Substitutions in an antibody Fv against a MADF domain-containing protein

The target was a MADF domain-containing protein from Obtectomera.

Target sequence: MDKEDSIRLIQLYGSFKMLWDSKDPDHLNKSKREDCWRKISKEMKLPIPELKKKLDSLTGSYRREKSKQRKSNITGSGKDSFI

Starting Fv, numbered sequentially along each chain: VH: QVQLVQSGAEVKKPGSSVKVSCKASGGVYTYYIFGWVRQAPGQGLEWVGSVHDDNNKANYARKFQGRVTITADKSSNIAYMELTSLRFEDTAVYYCARILPGLGYLLGISPPTNFDVWGQGTTVTVSS VL: QSALTQPPSASGSPGQSVTISCTGTYNNIGKYDSVSWYQQHAGKVPKLMIFEVNIQFSGVPDRFSGSKSGNTASLTVSGLQAEDEADYYCSSYDSSLKEVVFGGGTKLTVL

Predicted structure:
Amino acid sequence: MDKEDSIRLIQLYGSFKMLWDSKDPDHLNKSKREDCWRKISKEMKLPIPELKKKLDSLTGSYRREKSKQRKSNITGSGKDSFI
Amino acid sequence: QVQLVQSGAEVKKPGSSVKVSCKASGGVYTYYIFGWVRQAPGQGLEWVGSVHDDNNKANYARKFQGRVTITADKSSNIAYMELTSLRFEDTAVYYCARILPGLGYLLGISPPTNFDVWGQGTTVTVSS
Amino acid sequence: QSALTQPPSASGSPGQSVTISCTGTYNNIGKYDSVSWYQQHAGKVPKLMIFEVNIQFSGVPDRFSGSKSGNTASLTVSGLQAEDEADYYCSSYDSSLKEVVFGGGTKLTVL
């Protein structure tokens, strides 16, 4: 998966709020979550397990990079909508 | 591919109001953050505000606070911007744009400020 | 008056590199990695080029790169081409205002 495909995966994942926002009413709905992943898989033309694994890797890399940058003054994780 | 299509040009008198629409189509998405950005003739870009279509939570630039209302209709994928008490300096092209949530936003670390898809713009002319 | 300061103009010859600066404060550029850069050709809608300081948007050539140091972000265009002639705007979130703020724009001329 190249750089552009990684950006597309992040875009698609972000557009399905129930997959990542714990406050979404459907966040724990396994059937609806799987429907979202099927739509992402169809758009990416890649298997769901591969996409989930890649997203976990991207997320882990992002967190490690931000820890190294010492962005410790960032506080309200997941609670601040910003705009 | 997501497309944003805006309502047509408007000519308005000072003191009146304008409501611009922005329809999103061509995607499988269930969540949109719509931003509104304007550009006066020969001028730069200026953020007006944004709305999250899941809860209609809107945020406005202070310059427009009290004169602007931004809403979204999730069932139709249409966002609206209404600007009231129009002045000559409100003459501009008004763009709607989708805000792209990056990993920083998804993780609650940084703001979502990337306008990745833009509408064609709606020219609003305020003239006597 | 723009919250982010850009030079009004920049120029370079084909094949050269040009850097456009975008200076703000801690509350915007310094605090978060939320800087974006937009290209706007005359009469066209803006186009996202760079986001999160240094990430190239899909389809953007590698010769467009972004960085920041302290409260100043930079867009560098290497291998300058005629089609790069456009207006360029930076943007960032401002935590004090709780707004998106834009620079005033830079007109890039290719000589």

Nothing here was measured in the lab; all structures and binding effects were computational predictions.

Against the target, the first substitution, VL Y26L, made for an essentially unchanged binder in the prediction. Neither tyrosine nor leucine held a lasting contact from this CDR-L1 position, though VH N59 gained a hydrogen bond to the backbone of target I83. The starting Fv remained the template, meaning the best design so far, on which each step was built and judged.

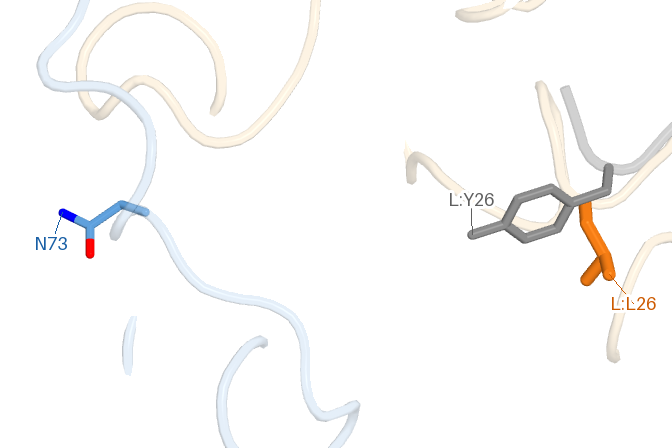
VL Y26L near target N73, with the old side chain gray, the new one orange and the target blue. Each close-up shows one of several predicted models, with close polar atoms joined by dashes; the description keeps to bonds found in a majority of the models.

The thing to know about VH T30D in CDR-H1 is that it strengthened the predicted interaction. Aspartate kept the backbone-to-backbone hydrogen bond with target S15 and the packing against target F16, while giving up threonine's additional bond to that serine. Elsewhere, VH H52 settled against target I83 and VH K57 hydrogen-bonded to target S81. The local contacts did not explain the gain. T30D joined the template.

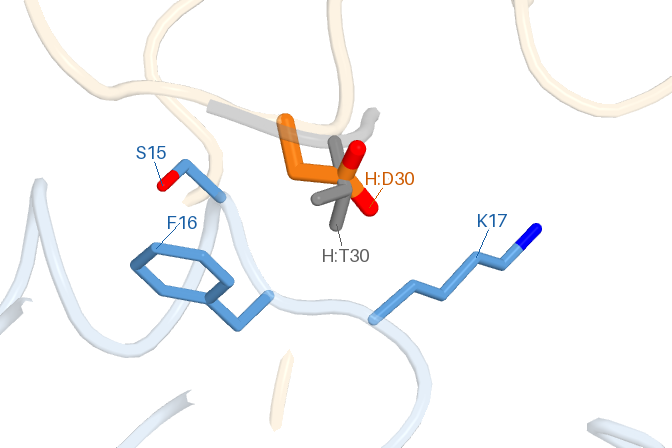
VH T30D with target S15, F16 and K17.

Given VH Y31L in CDR-H1 and VL E52D in CDR-L2, computed binding dropped. Leucine retained target S15 and K17 but lost the ring's contact with target W20, and the shorter aspartate gave up a faint touch on target Y62. Losing aromatic packing was a plausible cause, though the substitutions were not separated. Both were discarded.

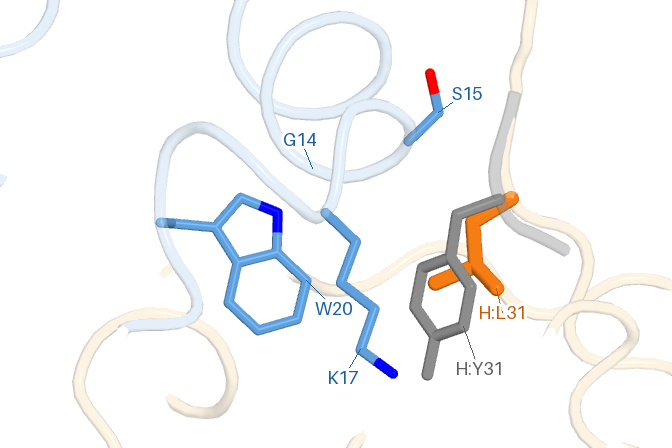
VH Y31L with target G14, S15, K17 and W20.

When introduced into CDR-H3, VH I109D had no appreciable effect on modelled binding. Aspartate lay against target Y62 as isoleucine had, and added a hydrogen bond to it. Packing lost between VH H52 and target I83, and between VH L107 and target R63, may have offset that bond. The template kept isoleucine.

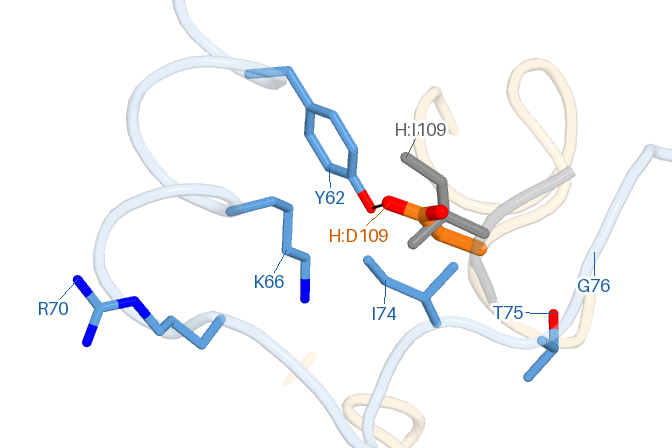
VH I109D with target Y62, K66, R70 and I74 to G76.

The VH L100F variant was expected to bind more tightly than the template. Leucine at this CDR-H3 position had rested on target Q11 alone, whereas phenylalanine also reached target I10, and VL F57 came against target I7. The larger ring probably covered more of the nonpolar surface of this helix. L100F was carried forward.

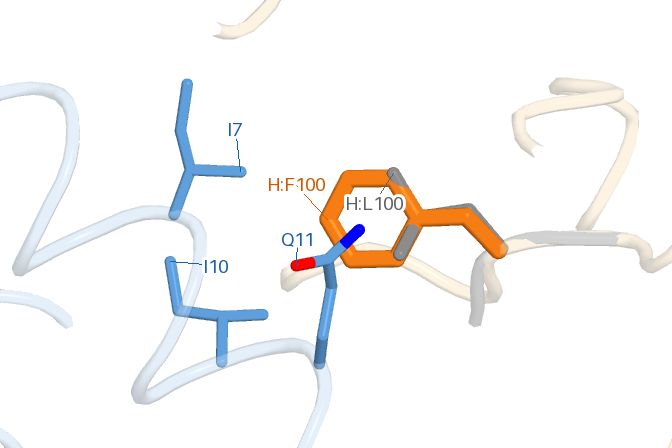
VH L100F with target I7, I10 and Q11.

Together, VH Y29K and VH Y31F in CDR-H1 made for a worse predicted binder. VH Y29 had spanned target Q11, L12 and S15, while lysine only grazed target S15 and F16. Phenylalanine preserved the backbone bond to target S15 and the contacts with target K17 and W20, but stopped packing on the serine. The lysine lost more, although either could have been responsible. Neither was kept.

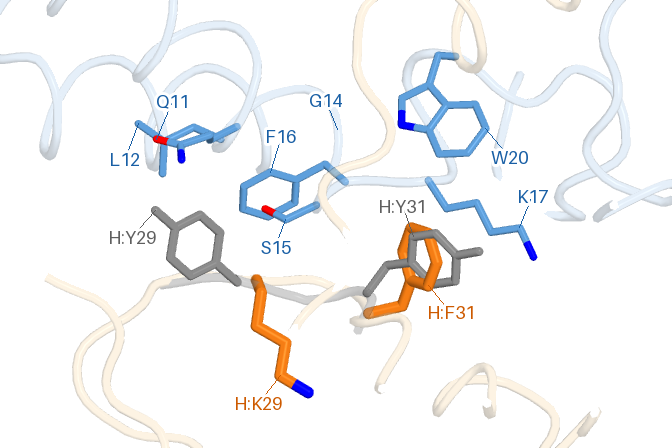
VH Y29K and Y31F with target Q11, L12, G14 to K17 and W20.

The main point about VH G104D with VH Y105F, both in CDR-H3, is that they weakened the modelled interaction. Aspartate packed and hydrogen-bonded with target Y62, which glycine had hardly reached, and the neighbouring ring moved from target F82 to W20. The Fv also shifted, costing VH W47 and H52 their contacts with target I83. That disturbance may have outweighed the new bond, and the template stood.

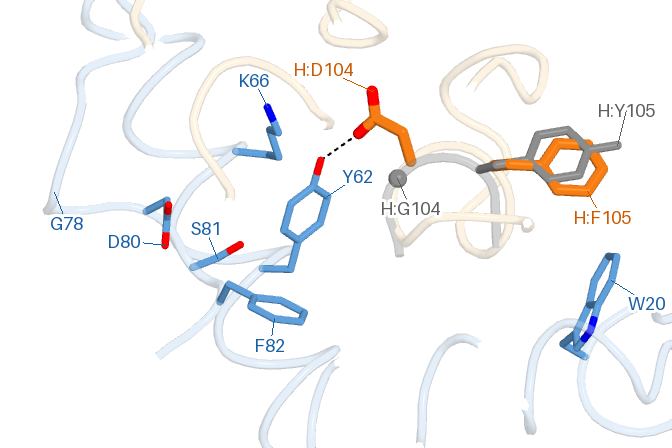
VH G104D and Y105F with target residues including W20, Y62 and F82.

Given VL Y32L in CDR-L1, predicted binding stayed about level. Tyrosine had leaned on target F82, which leucine merely brushed, and VH Y105 lost its contact with the same residue. Those particular contacts were apparently dispensable, but the substitution was not adopted.

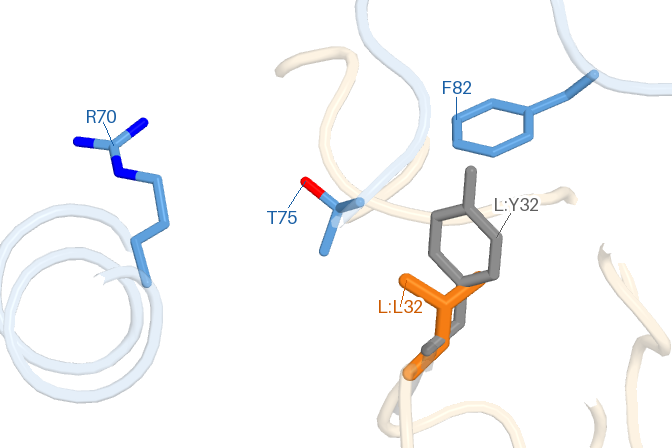
VL Y32L with target R70, T75 and F82.

When introduced into CDR-H3, VH Y105N and VH G108P impaired computed binding. Asparagine traded the ring's packing on target F82 for a glancing contact with target W20, and proline lost glycine's light touch on target I74 and T75. Lost aromatic surface or a stiffer loop could each have explained it. The pair was dropped.

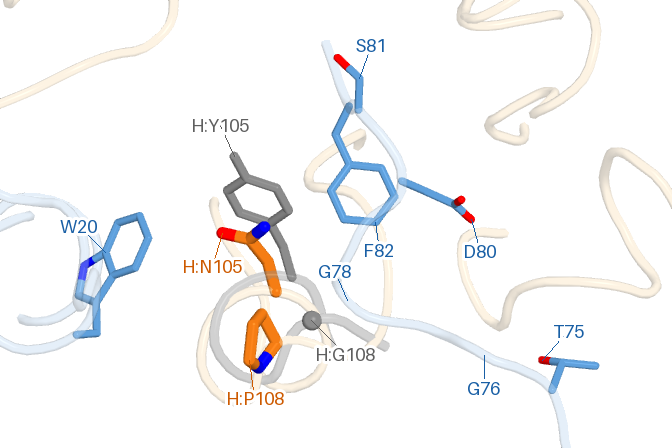
VH Y105N and G108P with target residues including W20, T75 and F82.

The variant with VH Y105F and VH L107G was expected to bind about as well as the template. The ring left target F82 for W20 and S81, while glycine surrendered nearly all of leucine's contact with target T59, Y62 and R63. New packing elsewhere, including VH L103 on target T59, may have compensated. The template was left as it was.

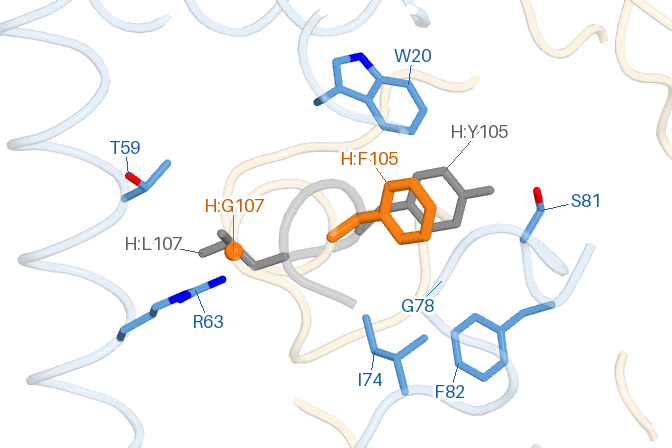
VH Y105F and L107G with target residues including W20, T59, R63 and S81.

Against the target, VL E52L in CDR-L2 plus VL Y93H in CDR-L3 made for a far worse predicted binder, docked in a different orientation. Glutamate had skimmed target Y62, but leucine lay on target Q11 and L12 with a backbone hydrogen bond to target R8. Histidine touched target F82 as well as tyrosine's partner, target I83. These new contacts belonged to a rearranged interface, and neither substitution could be blamed alone. Both were rejected.

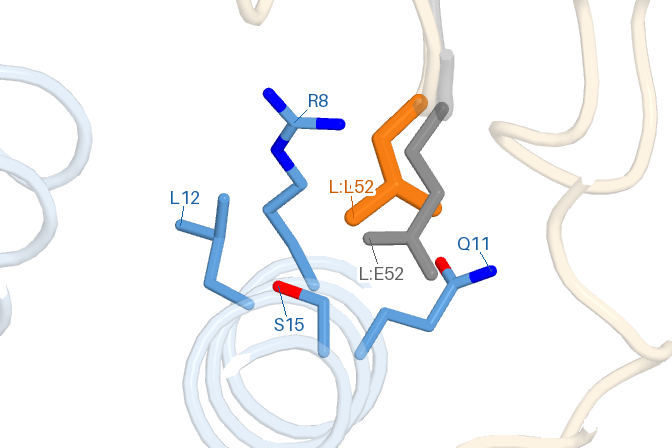
VL E52L with target R8, Q11, L12 and S15, the old binder superimposed on the new pose.

The thing to know about VL G30W is that it left the predicted interaction much as it was. Even tryptophan found no stable contact from this CDR-L1 position, where glycine had made none. It was not retained.

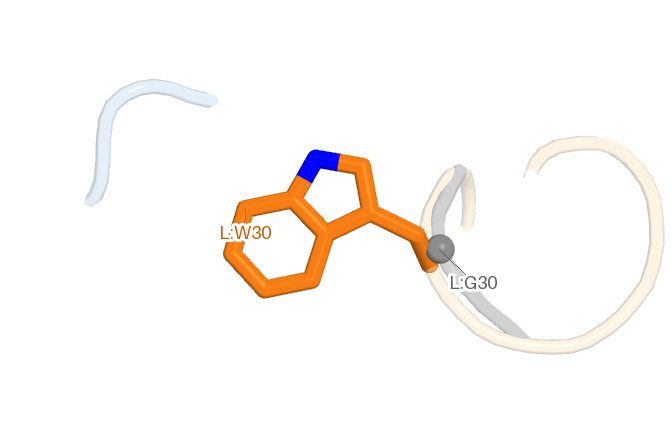
VL G30W, with no target residue near enough to draw.

Given VH P101L and VH I109D in CDR-H3, modelled binding rose. Proline had no persistent contact in the template, whereas leucine reached target G14 and W20, and aspartate again hydrogen-bonded to target Y62. CDR-H1 readjusted, with VH Y29 leaving target Q11, L12 and S15 while VH Y32 met that serine. Since I109D had been neutral on an earlier template, leucine filling the space over the target glycine seemed the likelier cause, but it was never tried alone. Both entered the template.

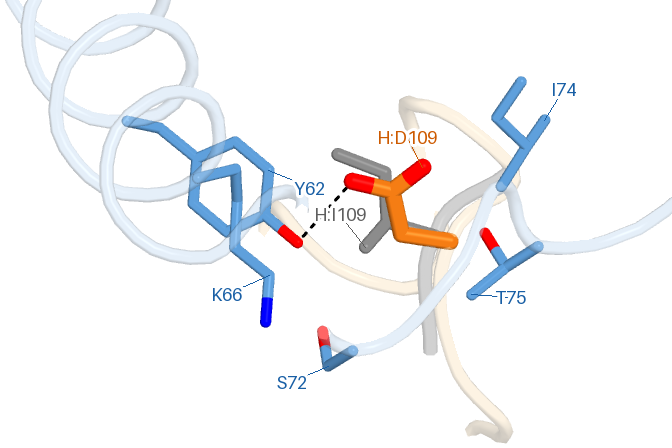
VH I109D with target Y62, K66, S72, I74 and T75.

When introduced into CDR-H1, VH D30P had little effect on predicted binding. Proline, which has no backbone NH to donate, lost the hydrogen bond with target S15 but still sat against target F16. Neither that bond nor the negative charge looked essential in this template. Aspartate stayed.

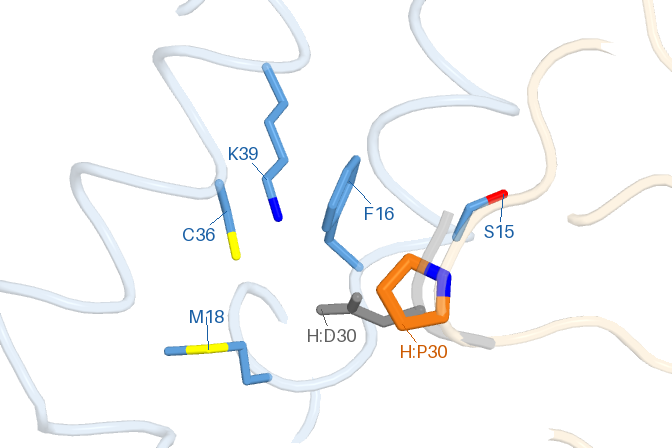
VH D30P with target S15, F16, M18, C36 and K39.

The VL S58N variant was computed to bind about as tightly as the template. Serine in CDR-L2 had only skirted target E4 and I7; asparagine packed against both and hydrogen-bonded to the glutamate's backbone. The cost of stripping water from an amide may have cancelled the benefit. S58N was not carried forward.

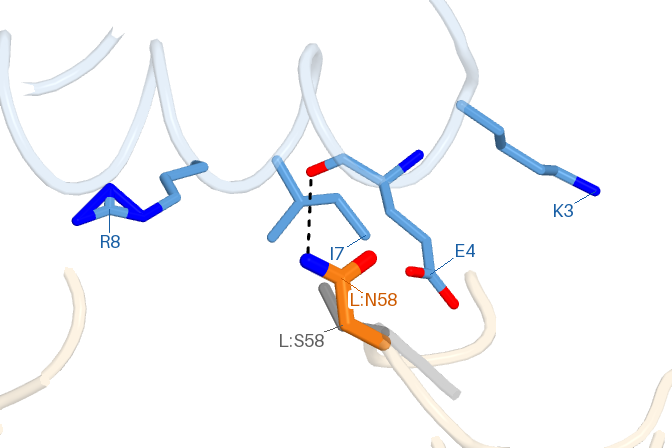
VL S58N with target K3, E4, I7 and R8.

In the next step, VH D30V made for a practically unchanged binder in the model. Like proline, valine kept target F16 and lost the backbone bond with target S15, which again argued against charge as the explanation for aspartate's earlier gain. The template did not change.

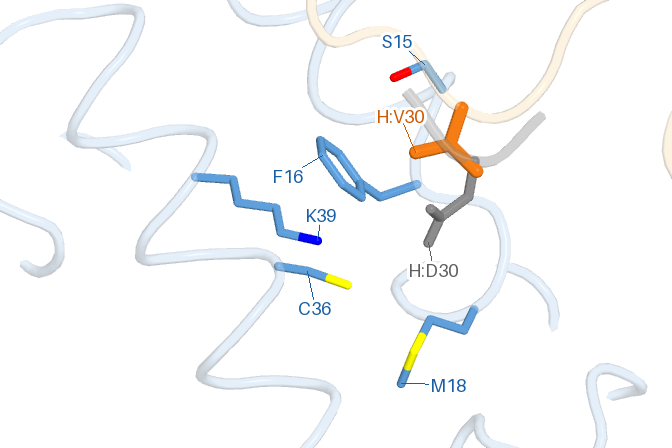
VH D30V with target S15, F16, M18, C36 and K39.

The main point about VH L103Y in CDR-H3 is that it left the predicted interaction about the same. Tyrosine occupied leucine's patch of target I10, L58 and Y62, so the site appeared to accept either side chain. A few contacts formed elsewhere, while VH D109 lost its hold on target Y62. Leucine was kept.

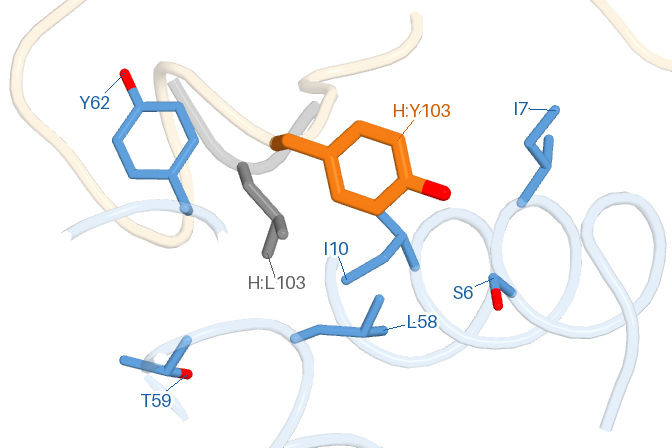
VH L103Y with target S6, I7, I10, L58, T59 and Y62.

The best design carried VH T30D, L100F, P101L and I109D with an unaltered VL. It was predicted to bind far better than the starting Fv, with a confidently modelled interface.

Final sequence: VH: QVQLVQSGAEVKKPGSSVKVSCKASGGVYDYYIFGWVRQAPGQGLEWVGSVHDDNNKANYARKFQGRVTITADKSSNIAYMELTSLRFEDTAVYYCARIFLGLGYLLGDSPPTNFDVWGQGTTVTVSS VL: QSALTQPPSASGSPGQSVTISCTGTYNNIGKYDSVSWYQQHAGKVPKLMIFEVNIQFSGVPDRFSGSKSGNTASLTVSGLQAEDEADYYCSSYDSSLKEVVFGGGTKLTVL

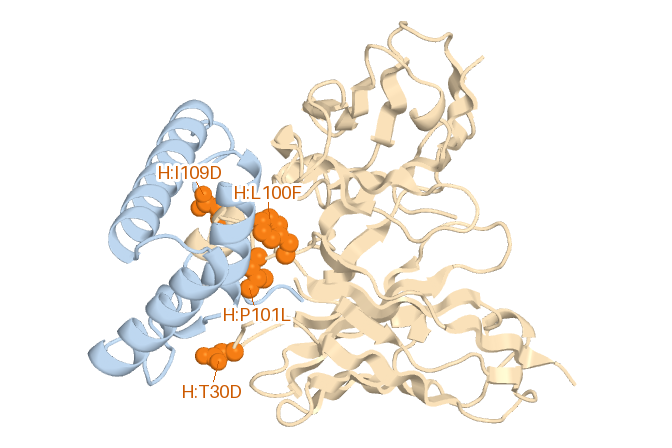
The final complex, with the target pale blue, the Fv pale orange and the substituted side chains as orange spheres.

Overall, the predictions favored a hydrophobic CDR-H3 spread across the target's helices: an aromatic at VH 100 for target I10 and Q11, leucines at VH 101 and 106 for target G14 and W20, and leucine or tyrosine at VH 103 for target I10, L58 and Y62. Aspartate at VH 109 came out ahead only alongside VH L101. In CDR-H1 they favored keeping tyrosine at VH 31 against target K17 and W20. At VH 30, beside target F16, aspartate beat threonine, and proline and valine later matched it.

The favored model also enclosed target F82 and I83 with VH W47, P111 and P112 and VL Y93 and V100, and paired VH D54 with target K17 and VL D33 with target K66, though those salt bridges were never varied. The predictions disfavored the pairs that swapped VH Y29, Y31 or Y105 for a nonaromatic residue, and those that moved the Fv on the target, above all VL E52L with Y93H. Bulk out of the target's reach, or a lone extra hydrogen bond, brought no predicted gain.